Researcher: The target is a DUF2624 domain-containing protein from a Bacillota bacterium, with this sequence: MMNDMYALFISTLTPETAIKLAKKYGVNFTMEEAKIIVPFIKAHKNELKKENKAKLMAEGKKVVAPETYRKIEQLINRVM

The starting design is a 79-residue minibinder: DESIESYTEEELIAEMKSDVKELKELLSKENPDEEELEKGLMKLAKVFKVYVKNYGTDSEDFKKVQIEILEVLVEILKR

Backbone model:
């Protein structure tokens, strides 16, 4: 139930919006980074839960540059 | 729940802002009721679906509300 609603709201996420959201938590992504991150988030929109954090971080590490991964870790530590 | 499909674009934006405010108030409590949070999210989701279907996502007013919605999701996920 809750996860279906998250998937709905995530379905409209764009790189521009993701950049603006991350800035509110003190993390700056480039448009190029956001264009990688947003499709990844959308591909996993039904799995956005605390229980899946380690899995999602491991999968994310495979698709982003090391510097981008470090920024993602920074963001996750501030959110979670 | 009844006739939000007849709301204007501005009325739908205002409703989403109100729904976000209610969710933020619930989240400010020490022990927010999970059933109330789920009901609030369902209410917001219904308005959100109608808005996106009818007007898309290009409005700057919508984008501002979208950011607030995403912040609420983040706060719920922290729990």
């Amino acid at each position: 139930m809750m996860n279906d609603m998250y998937a709905l709201f995530i379905s409209t996420l764009t790189p521009e919006t993701a950049i603006k959201l991350a800035k509110k938590y003190g993390v700056n992504f480039t448009m190029e980074e956001a264009k990688i991150i947003v499709p990844f988030i959308k591909a996993h929109k039904n799995e956005l839960k605390k229980e899946n954090k380690a899995k999602l971080m491991a999968e994310g590490k495979k698709v982003v540059a090391p510097e981008t991964y470090r920024k993602i870790e920074q963001l996750i530590n501030r959110v979670m | 729940d009844e006739s939000i499909e007849s709301y204007t674009e501005e009325e739908l934006i205002a409703e989403m802002k109100s729904d976000v405010k209610e969710l933020k108030e619930l989240l400010s409590k020490e022990n927010p009721d999970e059933e109330e949070l789920e009901k609030g999210l369902m209410k917001l989701a219904k308005v959100f679906k109608v808005y996106v279907k009818n007007y898309g996502t290009d409005s700057e007013d919508f984008k501002k509300v979208q950011i607030e919605i995403l912040e609420v999701l983040v706060e719920i996920l922290k729990r």

How does it sit?

Modeller: All structures and binding outcomes here are computed, with no experiments behind them. The binder's helix 2 lays Leu41, Leu44, Ala45 and Phe48 against target Met2, Met5, Leu8 and Phe9. Helix 3 extends the nonpolar interface to target Tyr6, Leu21, Tyr25 and Val79, while its Gln66 hydrogen-bonds to target Thr12 and Thr17.

Researcher: Is V50E tolerated without loss of affinity?

Modeller: Yes, predicted affinity is about unchanged. Neither valine nor glutamate at this helix 2 position keeps contact with the target, which probably explains the indifference. Only improvements carry forward, so the starting design remains the baseline.

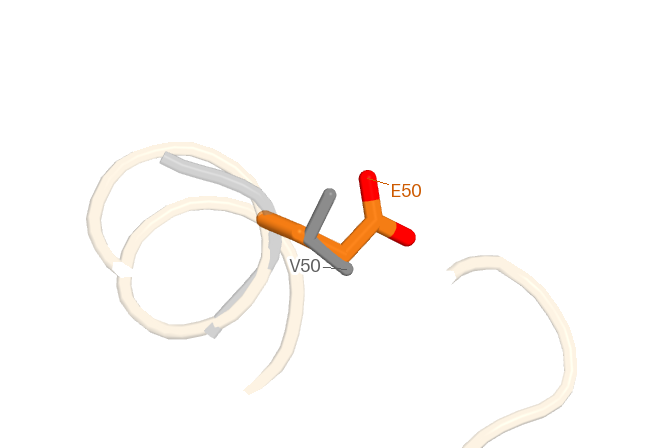
V50E, with no target residue near enough to draw; close-ups show old side chains gray, new ones orange and target residues blue. Dashes in these pictures mark polar contacts in a single prediction; the text goes by what most predictions agree on, which may be fewer bonds.

Researcher: Is binding gained or reduced with Q66K?

Modeller: Reduced, in the prediction. Lysine still bonds to the backbone of target Thr12, but loses glutamine's hydrogen bonds to the two threonine side chains. Binder Val52 also leaves target Thr12. An amide can both donate and accept hydrogen bonds, which may suit these hydroxyls better.

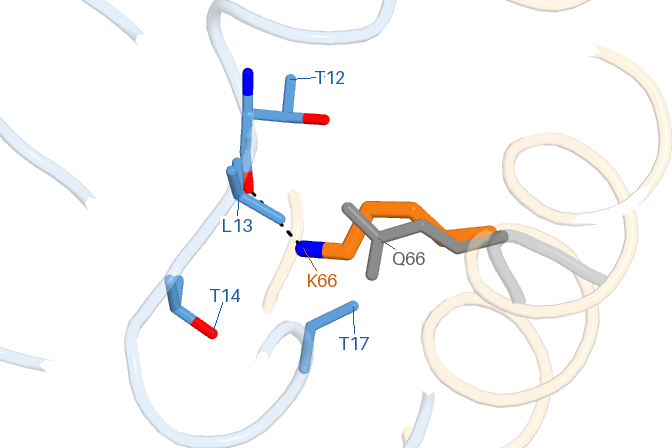
Q66K beside target Thr12, Leu13, Thr14 and Thr17.

Researcher: Could F48M weaken the interaction?

Modeller: Yes, it is predicted to. Binder Phe48 spans target Leu8, Phe9 and Thr12, whereas methionine reaches only Phe9. Binder Lys49 and Val52 lose their contacts too, and new packing of binder Leu41 and Ala45 against target Phe9 apparently cannot compensate.

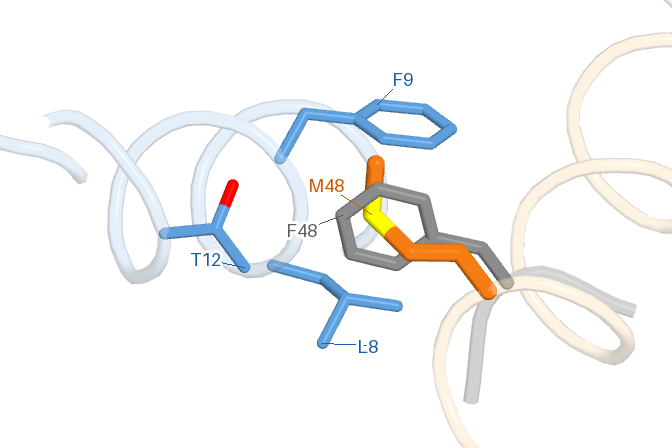
F48M beside target Leu8, Phe9 and Thr12.

Researcher: Would F48H tighten or loosen the grip?

Modeller: Neither, by the prediction. Histidine also reaches only target Phe9, but binder Lys49 and Val52 keep their contacts, and binder Ala45 joins in on that ring. A flat aromatic side chain may support its neighbours better than flexible methionine does.

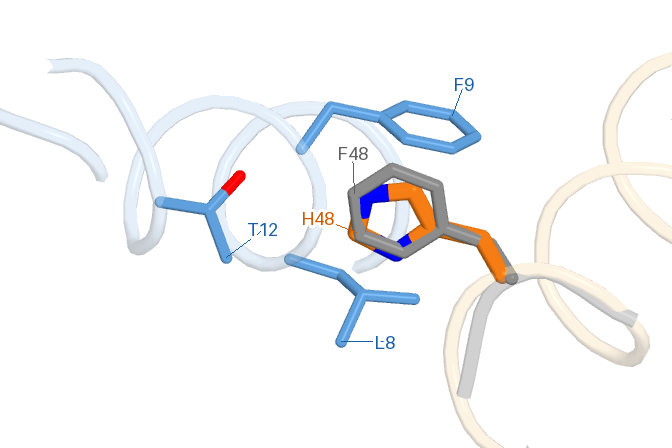
F48H beside target Leu8, Phe9 and Thr12.

Researcher: Is Q66A tolerated without loss of affinity?

Modeller: No, predicted affinity drops. Alanine gives up all of glutamine's contacts with target Thr12 and Thr17, and binder Val52 again comes away. Together with the lysine mutant, this suggests that the amide's hydrogen bonds matter.

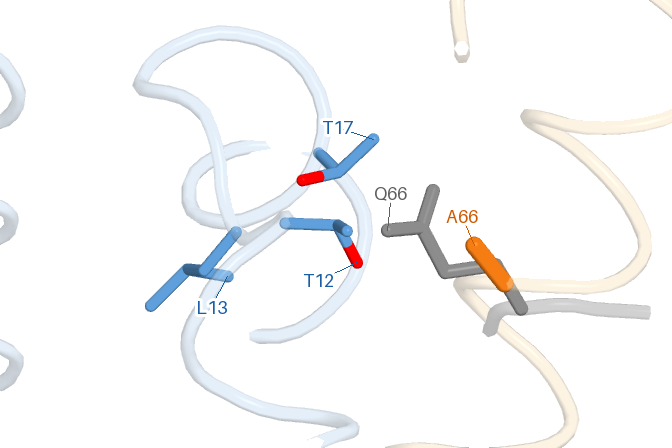
Q66A with target Thr12, Leu13 and Thr17.

Researcher: Is binding gained or reduced with I67H?

Modeller: Predicted binding is reduced. This helix 3 isoleucine rests against target Thr17 and Lys24, while histidine meets target Lys20 instead. Binder Lys63 loses its salt bridge to target Glu16, and binder Leu70 leaves target Leu21. The polar ring seems to unsettle this stretch of the interface.

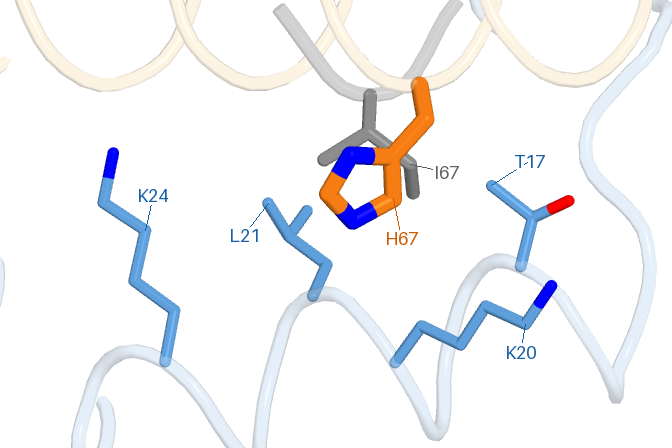
I67H among target Thr17, Lys20, Leu21 and Lys24.

Researcher: Could L41R weaken the interaction?

Modeller: Yes, weaker binding is expected. Leucine touches target Met2 and Met5, but arginine keeps only Met5, and binder Glu38 also parts from target Met2. A charge probably suits these greasy methionines poorly, despite gains elsewhere such as a hydrogen bond from binder Glu75 to target Tyr25.

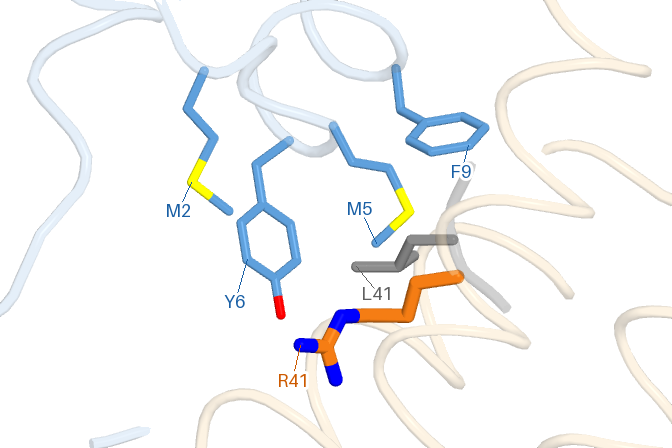
L41R with target Met2, Met5, Tyr6 and Phe9.

Researcher: Would E75A tighten or loosen the grip?

Modeller: Neither, as modelled. This helix 3 glutamate only grazes target Tyr25, and alanine makes no lasting contact, so there seems little to lose.

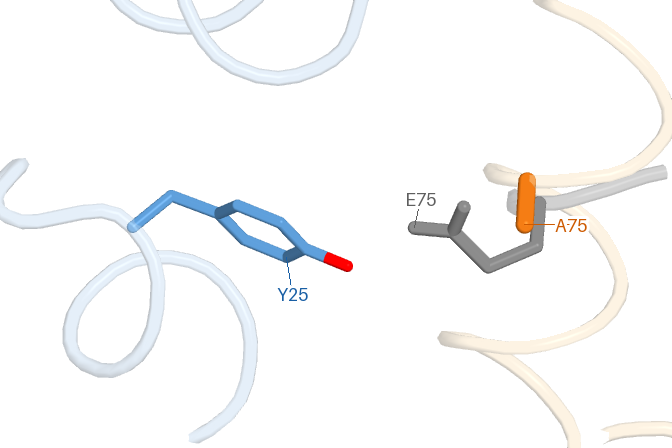
E75A near target Tyr25.

Researcher: Is V74I tolerated without loss of affinity?

Modeller: Yes, and predicted affinity even improves. Isoleucine, on helix 3, keeps valine's contacts with target Tyr25 and Val79 and adds target Leu21, so its extra carbon plausibly fills a nonpolar gap. Binder Glu60 also gains a salt bridge to target Lys20, and binder Lys78 engages the target's C-terminus further, though binder Ile67 leaves target Lys24. This mutant becomes the baseline.

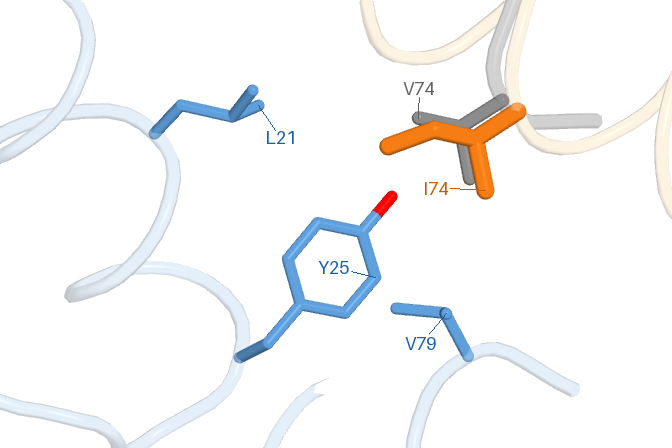
V74I among target Leu21, Tyr25 and Val79.

Researcher: Is binding gained or reduced with L44Y?

Modeller: Reduced, as computed. Both side chains lie against target Phe9 from helix 2. Binder Ala45 and Ile67 gain contacts, while binder Lys78 loses its new ones. The bulkier, more polar tyrosine may shift how the binder sits, but the contacts give no clear cause.

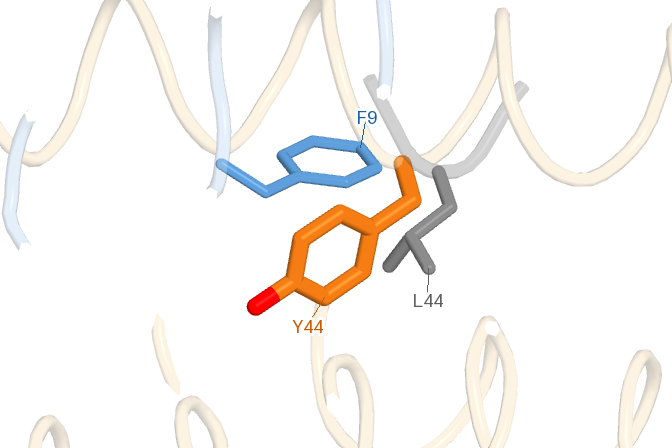
L44Y beside target Phe9.

Researcher: Could K78A weaken the interaction?

Modeller: Unlikely; it is predicted to strengthen it. At the end of helix 3, alanine keeps the backbone hydrogen bond to target Lys50 but gives up lysine's bond to target Val79 and its packing there and on target Met80. Binder Ile67 regains target Lys24. The contacts hardly explain the gain, though removing a positive charge near target Lys50 might help. The baseline is now V74I/K78A.

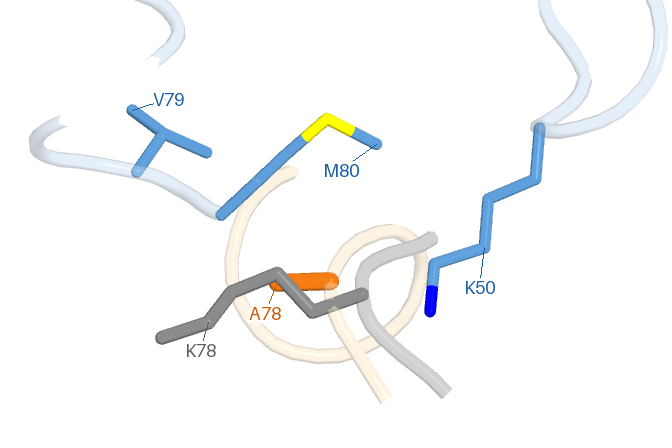
K78A with target Lys50, Val79 and Met80.

Researcher: Would K49E tighten or loosen the grip?

Modeller: Neither is expected. The helix 2 lysine leans on target Leu8, which glutamate merely brushes, and binder Met42 leaves target Met5. Neither those contacts nor the sign of the charge appears decisive.

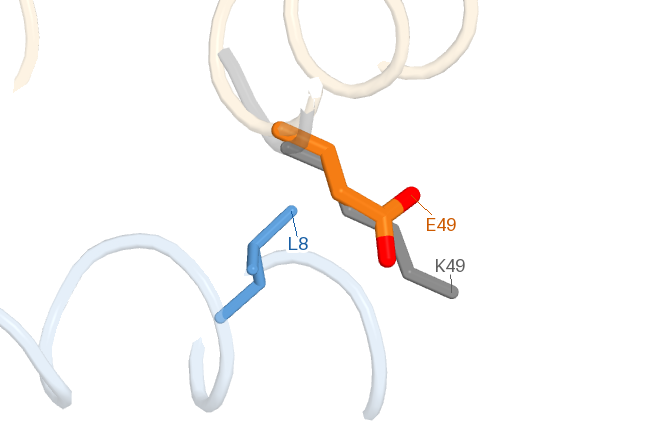
K49E near target Leu8.

Researcher: Is L73V tolerated without loss of affinity?

Modeller: Yes, and modelled affinity rises. Valine keeps leucine's contacts with target Tyr6 and Phe9. Along helix 3, binder Leu70 gains target Phe9 and binder Ile67 picks up target Thr17. Meanwhile, target Thr12 loses its contact with binder Phe48 and its backbone bond to binder Gln66. The shorter side chain may let the helix settle more snugly. This swap joins the baseline.

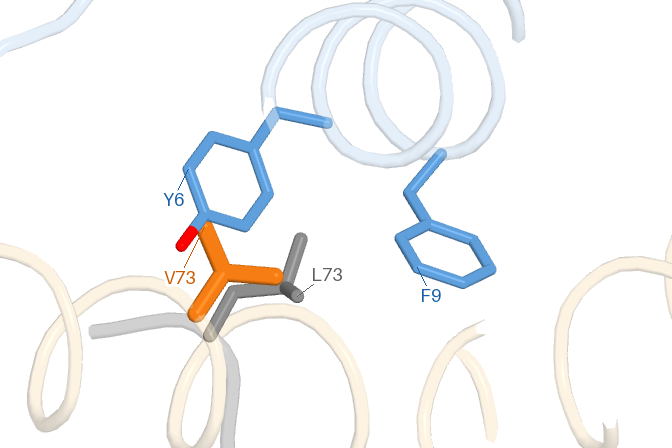
L73V beside target Tyr6 and Phe9.

Researcher: Is binding gained or reduced with E34T?

Modeller: Neither; predicted binding is about the same. Glutamate and threonine both just skim target Met2, so this helix 2 position looks peripheral.

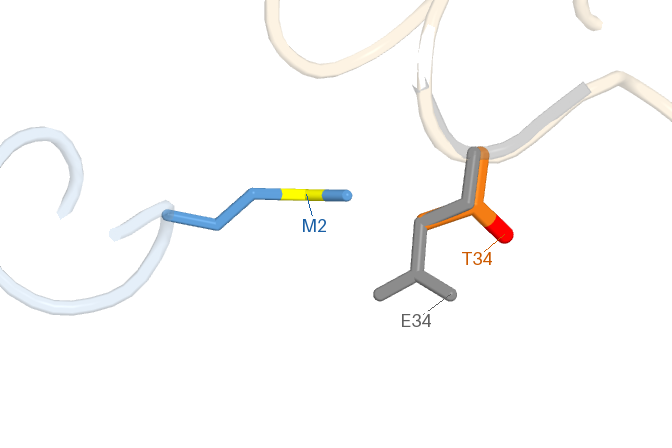
E34T near target Met2.

Researcher: Could F48Q weaken the interaction?

Modeller: Yes, that is the prediction. Glutamine keeps target Phe9 but loses target Leu8, and binder Ala45, Lys49 and Ile67 each shed a contact. Binder Gln66 gains hydrogen bonds, which apparently cannot replace the packing that the ring supports.

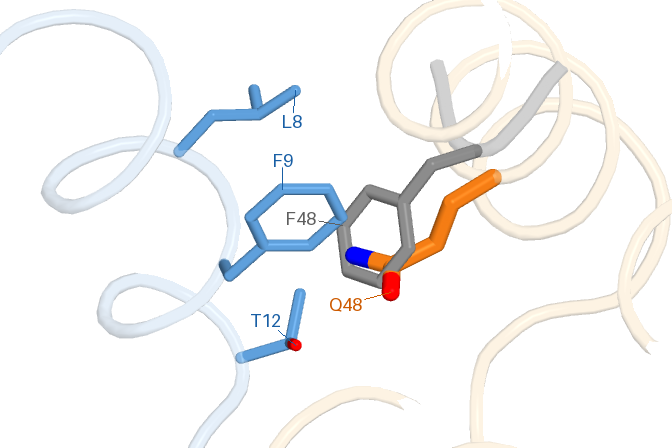
F48Q beside target Leu8, Phe9 and Thr12.

Researcher: Would F48V tighten or loosen the grip?

Modeller: Loosen it greatly, by the prediction. Valine likewise holds only target Phe9, and binder Lys49, Val52 and Ile67 lose contacts, although binder Gln66 recovers its backbone bond. The contacts alone don't explain so large a drop. Valine is short, ringless and a modest helix former, all of which may contribute.

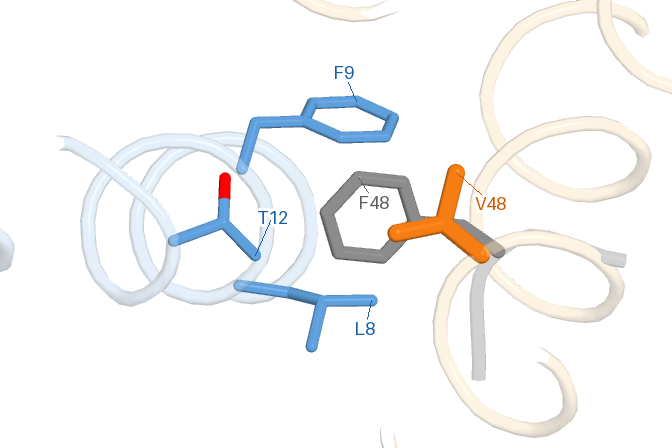
F48V beside target Leu8, Phe9 and Thr12.

Researcher: Is L37V tolerated without loss of affinity?

Modeller: Yes, with computed affinity essentially unchanged. Either side chain makes only glancing contact with target Met2 from helix 2, so shortening it probably costs little.

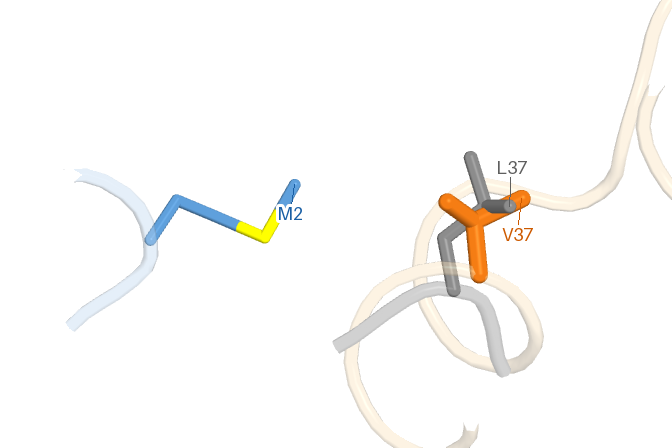
L37V near target Met2.

Researcher: Is binding gained or reduced with L77E?

Modeller: Reduced, as modelled. On helix 3, glutamate keeps leucine's packing against target Tyr6, adds a hydrogen bond to it, and bonds through its backbone to target Lys50. However, binder Ala78 loses a contact it has by now made with target Met80. Partly burying a charge may cost more than the new bonds repay.

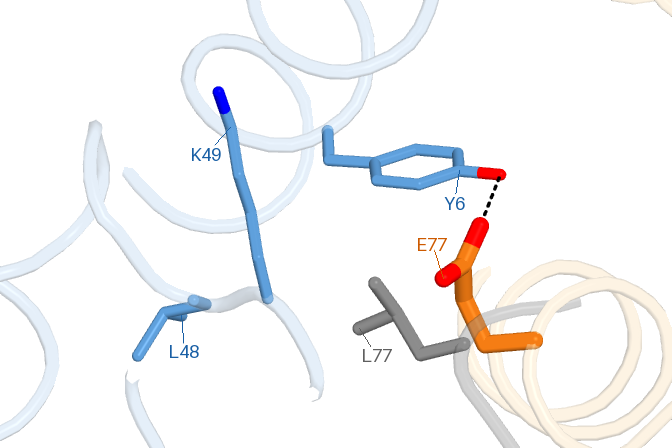
L77E with target Tyr6, Leu48 and Lys49.

Researcher: Which design comes out best?

Modeller: L73V/V74I/K78A, which has a confidently modelled interface and is predicted to bind far better than the start: DESIESYTEEELIAEMKSDVKELKELLSKENPDEEELEKGLMKLAKVFKVYVKNYGTDSEDFKKVQIEILEVVIEILAR

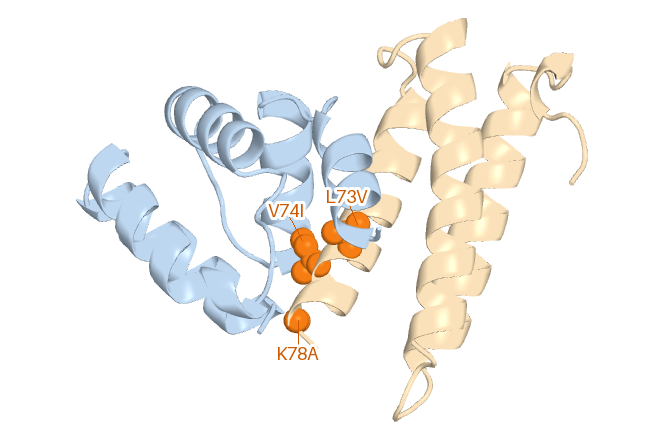
The final complex, with the target pale blue, the binder pale orange and side chains that differ from the start as orange spheres.

Researcher: What does this target want from a binder?

Modeller: The predictions favor a closely fitted nonpolar face across two helices. On binder helix 2, that means leucine at 41 against the target's methionines, leucine over tyrosine at 44, and a ring at 48 beside target Phe9. Phenylalanine or histidine serves there, while methionine, glutamine and especially valine fall short.

On helix 3, they favor glutamine at 66 for hydrogen bonding to target Thr12, then aliphatic side chains sized to fit: isoleucine at 67, valine at 73, isoleucine at 74 and leucine at 77, with alanine over lysine at 78. Binder positions 34, 37, 49, 50 and 75 each tolerate the one swap tried. The predictions argue against histidine at 67, lysine or alanine at 66, and charged residues such as arginine at 41 or glutamate at 77, even when they bring extra hydrogen bonds.